An aspartate on a surface loop marks this site on the target, a Rieske 2Fe-2S domain-containing protein from a Gemmatimonadaceae bacterium. The binder is a nanobody, numbered sequentially along its chain. All structures and binding outcomes here come from computation, not measurement.

Target: MTRAGNAYEVVARVNELATGTMQAVVLSTGEKVCLIRTAAGYCALADRCSHRDFPLSAGEVTSDGLIECSWHGAQFDPVTGVMLTGPGGDDVKTYDVRIEDNSIMIAPTSAPR

Starting binder: QVQLVESVGGLVQPGDSLRLSCAASGPTFSILVTAWFRQVPGKEREFVSHIYRNGKIKYADSVEGRFTISRDSAKRTVYLQMNTLAPEDTAAYYCAARPKGVINSNVREAAYSWGQGTLVTVSS

Folding the sequences together gives this model.
């Protein structure tokens, strides 16, 4: 089903991702996405922490709810993709997450949050 | 819970400037980011600008170069200076704040605490 603006696709099931963890998923476009689950819900970021393809999903969710890259320790706001600490670099692209039944669905964010 | 109070908006002419303020009270030490959003009736709320505790700032493309977000930490107040206003900027403007540790839910708006909103009208 194709809609203007937002094309959600299923990437995982709810029970496949434990609270407090991250998982790499690959969209039909080939984009690599870091899917994050917390007690409050889900968010999704591009699965890279710099201009290189080092996966953000290999890092950690900190006790403050930030995403820390294992490459160089940069920390990102998982809601906005903004890099808060680190040696410099670009913010990461965010994705909208929708839960439908037991399916986790992702689409690119159409505007900054 | 943090509470947010926006200044009174107004009716202005195209090309005018207006400054909005957003005063925070409660446990403001926990605020990670304060943001401005706006909403035209019948449309979805859209991002305008945000400022992080560490001073990092972003703007929506539609306002970059015309709007400036700033913070007075002593007054626990965030400002939005809106210059070169156009009829397209007419909207209800909302201040919003999000503490550390709050990660997105299925509804991103639920991650923020919201002010009551204030109307800015730019005559056409």
């Amino acid at each position: 089903m194709t809609r203007a603006g937002n094309a959600y696709e299923v990437v995982a099931r709810v029970n496949e991702l434990a609270t407090g963890t991250m998982q790499a998923v690959v969209l039909s476009t080939g984009e690599k996405v870091c899917l994050i689950r917390t007690a409050a819900g889900y968010c999704a970021l591009a699965d890279r922490c710099s201009h290189r393809d080092f996966p953000l999903s290999a890092g950690e969710v900190t006790s403050d709810g930030l995403i820390e890259c294992s490459w160089h320790g940069a920390q990102f706001d998982p809601v906005t993709g903004v890099m808060l600490t680190g040696p410099g670099g670009d913010d990461v692209k965010t994705y909208d997450v929708r839960i439908e039944d037991n399916s986790i669905m992702i689409a690119p964010t159409s505007a900054p949050r | 819970q943090v509470q947010l109070v926006e200044s009174v908006g107004g009716l202005v002419q195209p090309g005018d400037s207006l400054r909005l303020s957003c005063a925070a009270s409660g446990p403001t030490f926990s605020i990670l980011v304060t943001a401005w959003f706006r909403q035209v009736p019948g449309k979805e709320r859209e991002f305008v600008s945000h400022i992080y505790r560490n001073g990092k700032i972003k703007y929506a493309d539609s306002v970059e170069g015309r709007f400036t977000i700033s913070r007075d930490s002593a007054k626990r107040t965030v400002y939005l200076q809106m210059n070169t206003l156009a009829p397209e900027d007419t909207a209800a403007y909302y201040c919003a704040a999000r503490p550390k540790g709050v990660i997105n839910s299925n509804v991103r708006e639920a991650a923020y605490s919201w002010g009551q909103g204030t109307l800015v009208t730019v005559s056409s």

That aspartate, target D77, initially forms a salt bridge with binder R98 in CDR3 and a hydrogen bond with binder Y52 in CDR2. Each candidate mutates the running best, which begins as the starting binder.

## Candidate 1

Problem: How does L32Y+R98V stack up against the running best on binding?

Solution: It is predicted to fall far behind, with no reliable pose. Valine cannot reproduce binder R98's salt bridge to target D77, a plausible cost, although enlarging the lightly engaged CDR1 residue L32 may also matter.

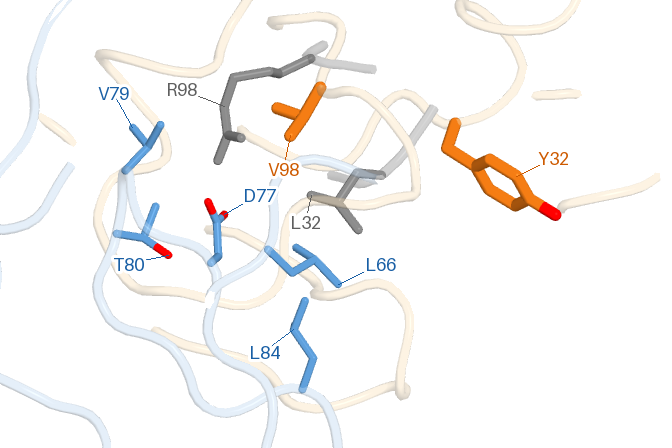
L32Y+R98V on the earlier pose near target D77 and V79, with old side chains gray, new ones orange and target residues blue. Throughout, dashed lines are the polar contacts of just the one model drawn; the description keeps to bonds found in a majority of the models.

## Candidate 2

Problem: Would the binder bind better or worse after Y52H+G101N+I103F+S105T?

Solution: Worse, apparently, and the model cannot place it confidently. Binder Y52 hydrogen-bonds to target D77 and T80 while resting against V82 and L84. Histidine may be too short for that job, but the CDR3 mutations share suspicion.

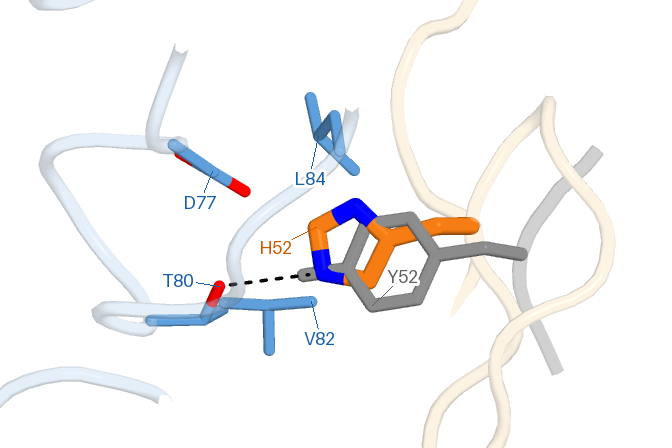
Y52H beside target D77, T80, V82 and L84.

## Candidate 3

Problem: Should we expect K56G+G101D+I103K+R108Y to boost binding?

Solution: No, expect a steep decline, with no dependable pose. Binder K56 and R108 give up the charges that pair with target D91 and D96. G101D also puts an acid near target D64, which may repel it.

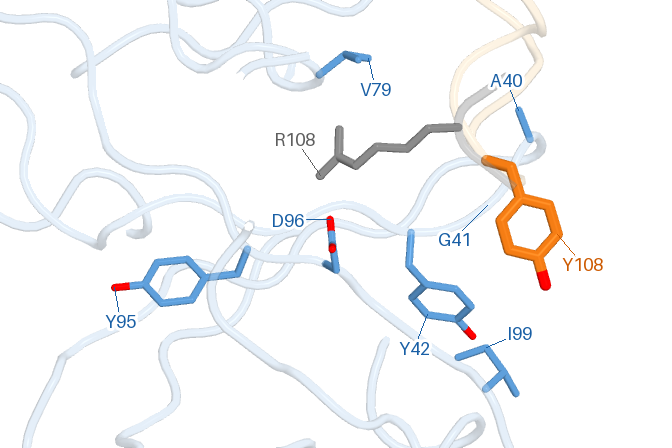
R108Y on the earlier pose near target V79 and D96.

## Candidate 4

Problem: Does L32F+Y52W+N54S+K56F strengthen the binder's hold?

Solution: No, predicted binding gets much weaker and the pose is uncertain. Binder Y52, N54 and K56 hydrogen-bond along the target stretch from D77 to L84. Larger rings and a shorter serine probably fit that pattern poorly.

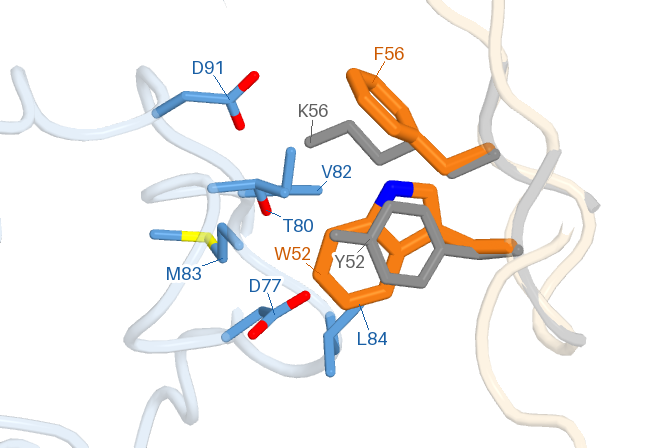
Y52W+K56F on the earlier pose near target D77, V82 and D91.

## Candidate 5

Problem: How would binding shift with K56W+N106L?

Solution: It would likely weaken, and no convincing pose emerges. Binder K56 lies against target V82, hydrogen-bonds to the M83 backbone and pairs with D91. Tryptophan lacks the charge, perhaps mattering more than the change at the barely engaged binder N106.

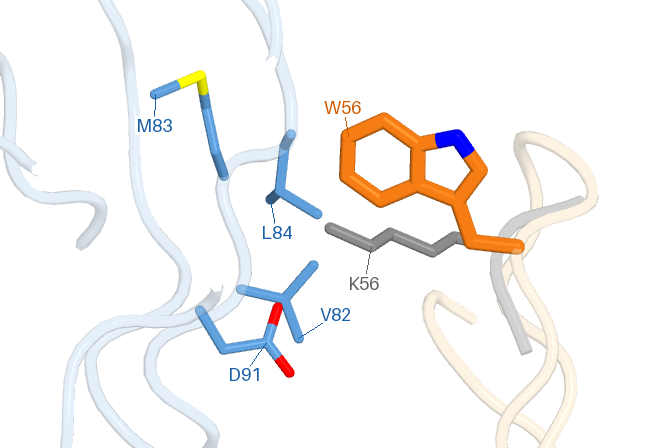
K56W beside target V82, M83, L84 and D91.

## Candidate 6

Problem: Does I103P+R108S gain or lose affinity?

Solution: It gains a great deal of predicted affinity and becomes the running best. Binder position 103 trades target T38, C43, G65 and P78 for V79, while binder V102 settles against target G41, Y42 and C43.

Serine only grazes target R113, giving up the arginine's bonds to target V79 and D96. The binder K58 salt bridge to target D91 and the binder G101 backbone bond to target D64 also go. Contacts alone hardly explain the gain; proline may favor a better CDR3 shape.

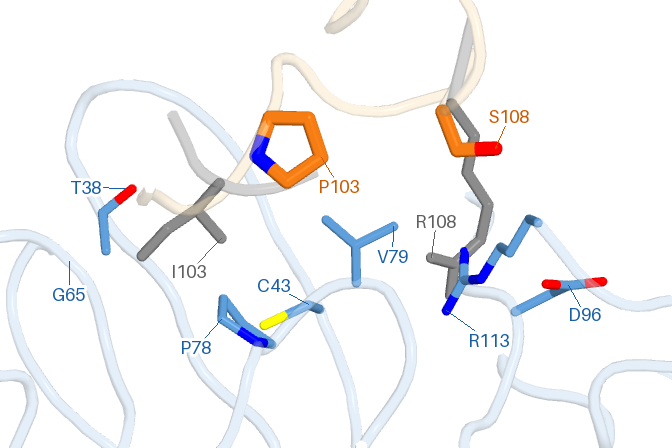
I103P+R108S near target C43, V79, D96 and R113.

## Candidate 7

Problem: Where does R98K+G101A+P103T+S108G stand against the running best?

Solution: Far behind in the prediction, without a trustworthy pose. Lysine keeps the charge facing target D77 but lacks arginine's broad hydrogen-bonding tip. Replacing binder P103, which touches target V79, may also loosen CDR3.

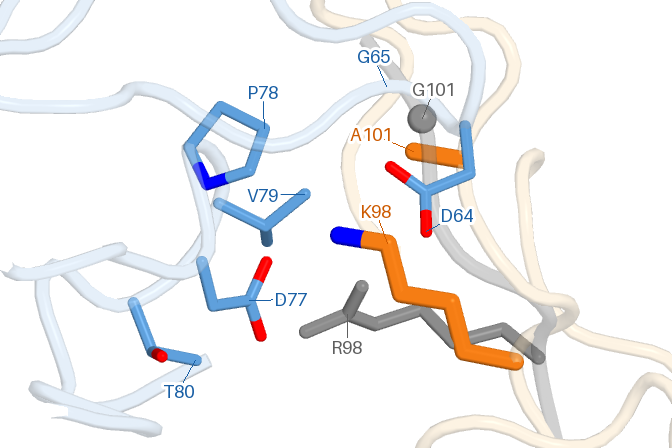
R98K+G101A on the earlier pose near target D64 and D77.

## Candidate 8

Problem: Would binding be better or worse after R98H+N104A?

Solution: Much worse, the model suggests, and the pose is unresolved. Binder N104 only brushes target A40 and G41, so the likelier cause is histidine, short and mostly neutral, replacing the arginine paired with target D77.

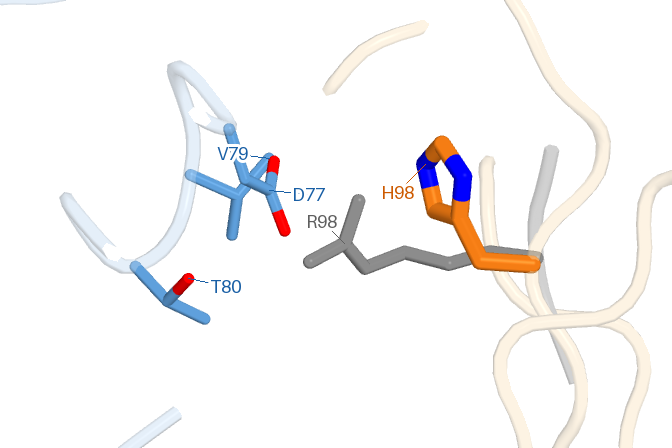
R98H on the earlier pose near target D77, V79 and T80.

## Candidate 9

Problem: Is a boost likely from K56H+R98G+V102Y+N106F?

Solution: No, expect a sharp drop, with no reliable placement. The binder loses its charged partners for target D77 and D91, which could mask any benefit from the new CDR3 rings.

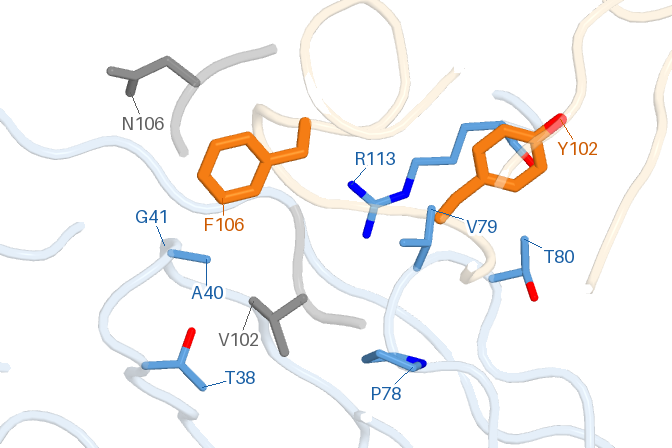
V102Y+N106F on the earlier pose near target T38, G41 and P78.

## Candidate 10

Problem: Does N106Y+S108P tighten the binder's grip?

Solution: Yes, predicted binding strengthens, giving a new running best. Where asparagine barely reached target V97, binder Y106 hydrogen-bonds to target T38 and covers A40, G41, Y42, C43 and P78. A ring with a hydroxyl seems well suited to this uncharged patch.

Binder P108 and framework F47 now rest against target R113. Together these gains apparently outweigh binder K100 leaving target D64 and binder V102 leaving target T38.

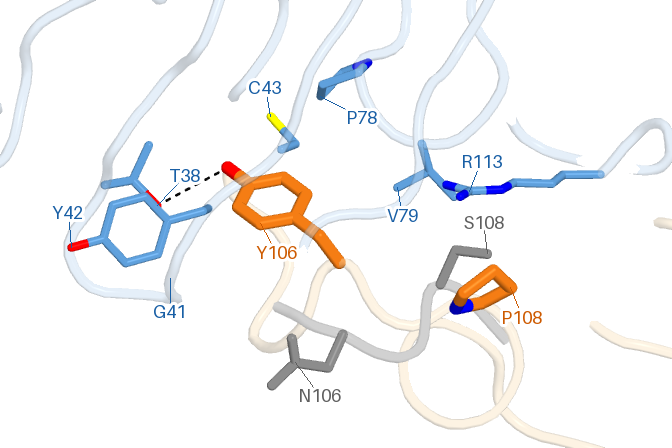
N106Y+S108P near target T38, Y42, P78 and R113, with the old binder laid onto the new pose.

## Candidate 11

Problem: How would binding change with N104L+Y106E?

Solution: It would likely weaken greatly. The pose shifts, and binder E106 meets target R98 and the I99 backbone instead of the tyrosine's patch, which probably suits a charge poorly. Binder L104 makes only glancing contact and F47 leaves target R113, though binder K100 regains target D64.

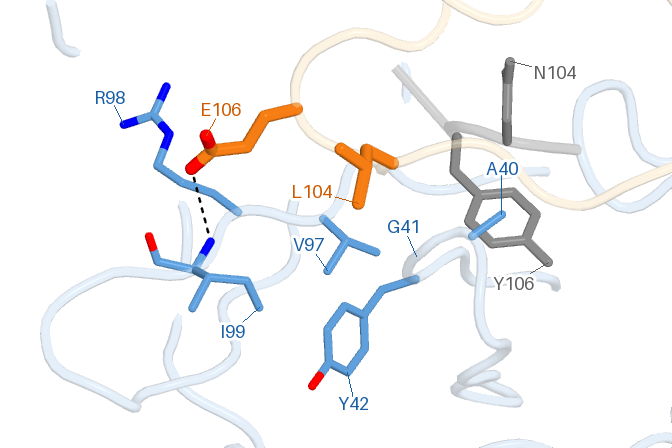
N104L+Y106E near target Y42, R98 and I99, with the old binder laid onto the new pose.

## Candidate 12

Problem: Is affinity gained or lost with K100P+N104P?

Solution: Much is lost in the prediction, and the pose becomes uncertain. Neither original residue holds the target firmly, so contacts offer no explanation. Proline restricts the backbone and may distort CDR3.

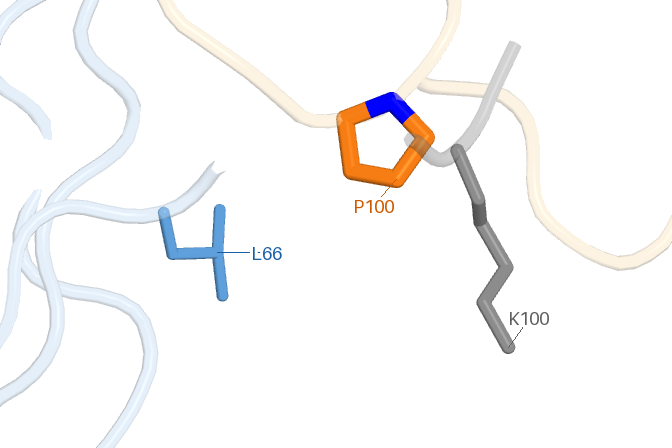
K100P on the earlier pose near target L66.

## Candidate 13

Problem: How does K100R+G101K+P103V+N104E compare with the running best?

Solution: It is predicted to trail badly. New salt bridges join binder R100 to target D64 and binder E104 to target R37, but the pose shifts. Binder position 103 leaves target V79, and binder Y106 loses target T38, A40 and G41. The added charge pairs apparently cannot repay that.

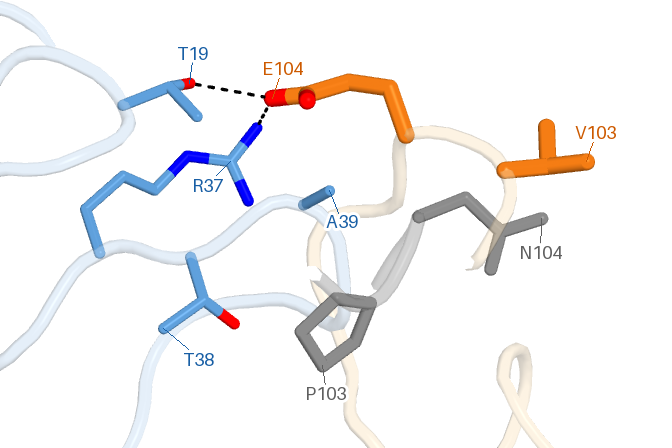
P103V+N104E near target T19, R37 and A39, with the old binder laid onto the new pose.

## Candidate 14

Problem: After R98G+Y112F, would the binder hold the target more tightly or more loosely?

Solution: Far more loosely, by prediction, with no settled pose. Binder Y112 only skims the target and loses just a hydroxyl. Glycine removes the whole side chain that engages target D77 and V79, making it the stronger suspect.

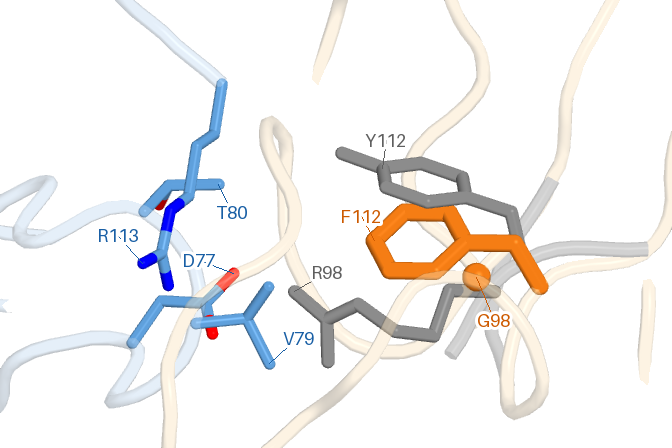
R98G+Y112F on the earlier pose near target D77, V79 and R113.

## Candidate 15

Problem: Should we expect P99L+K100L+V102F+N104P to improve binding?

Solution: Yes, a boost is likely, and this becomes the running best. Binder L100 lies against target D64 and L66, where lysine had no stable contact. Binder F102 reaches target T38, V61 and G65, where valine barely met the surface, and binder Y106 adds target V79.

Binder L99 and P104 contribute little contact, so the new hydrophobic packing probably explains the gain. Tolerance of N104P here also points toward K100P as the trouble in candidate 12.

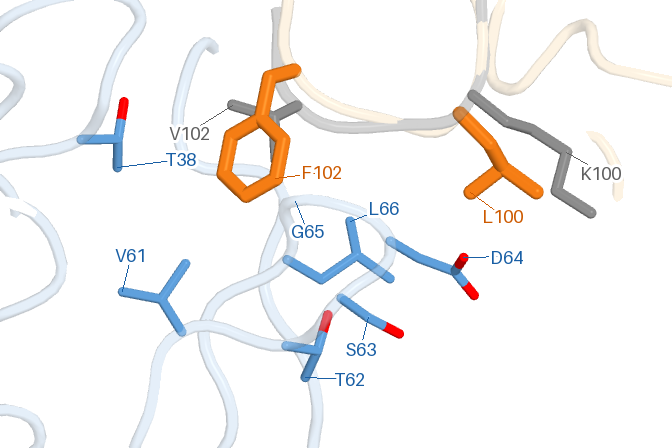
K100L+V102F beside target T38, V61, D64 and L66.

## Candidate 16

Problem: Does F102I+P104G+Y106R+P108Y strengthen the binder's hold?

Solution: No, modelled binding gets far weaker and the pose shifts. Binder positions 102, 104 and 106 keep no lasting contact, and position 108 and framework F37 leave target R113. Removing the rings at 102 and 106 probably dismantles the CDR3 packing.

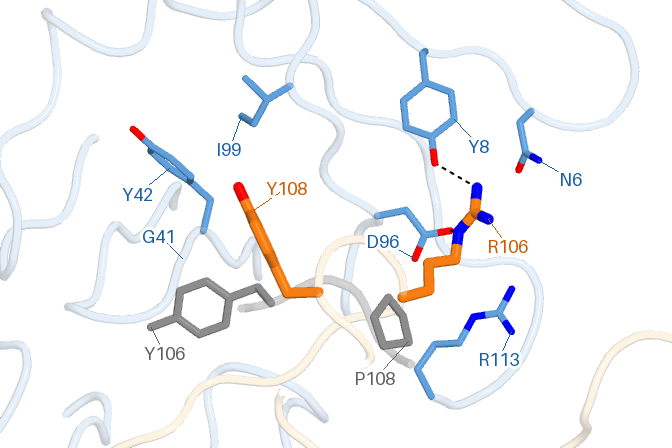
Y106R+P108Y near target G41, Y42 and R113, with the old binder laid onto the new pose.

## What this target wants

The best design is candidate 15, predicted to bind far better than the start, with a confidently modelled interface. It carries P99L+K100L+V102F+I103P+N104P+N106Y+R108P.

Final binder: QVQLVESVGGLVQPGDSLRLSCAASGPTFSILVTAWFRQVPGKEREFVSHIYRNGKIKYADSVEGRFTISRDSAKRTVYLQMNTLAPEDTAAYYCAARLLGFPPSYVPEAAYSWGQGTLVTVSS

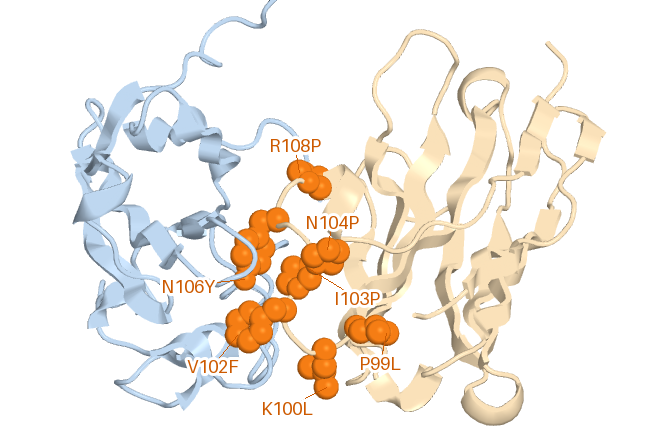
The final complex, with the target pale blue, the binder pale orange and side chains that differ from the start as orange spheres.

The predictions favor keeping a polar core: binder R98 and Y52 on target D77, binder N54 on the target L84 backbone, and binder K56 on target D91. Every candidate altering these fares worse, though no mutation is tested alone.

Around that core, they favor uncharged CDR3 packing: leucine at binder 100 against target L66, phenylalanine at 102 against target V61, and tyrosine at 106 bonding to target T38 and covering A40 to C43. Prolines at binder 103 and 108 touch target A40 and R113, while binder G101 bonds to the target D64 backbone.

They disfavor a charge at binder 106, proline at 100, replacing G101, and new salt bridges that come at the expense of this packing.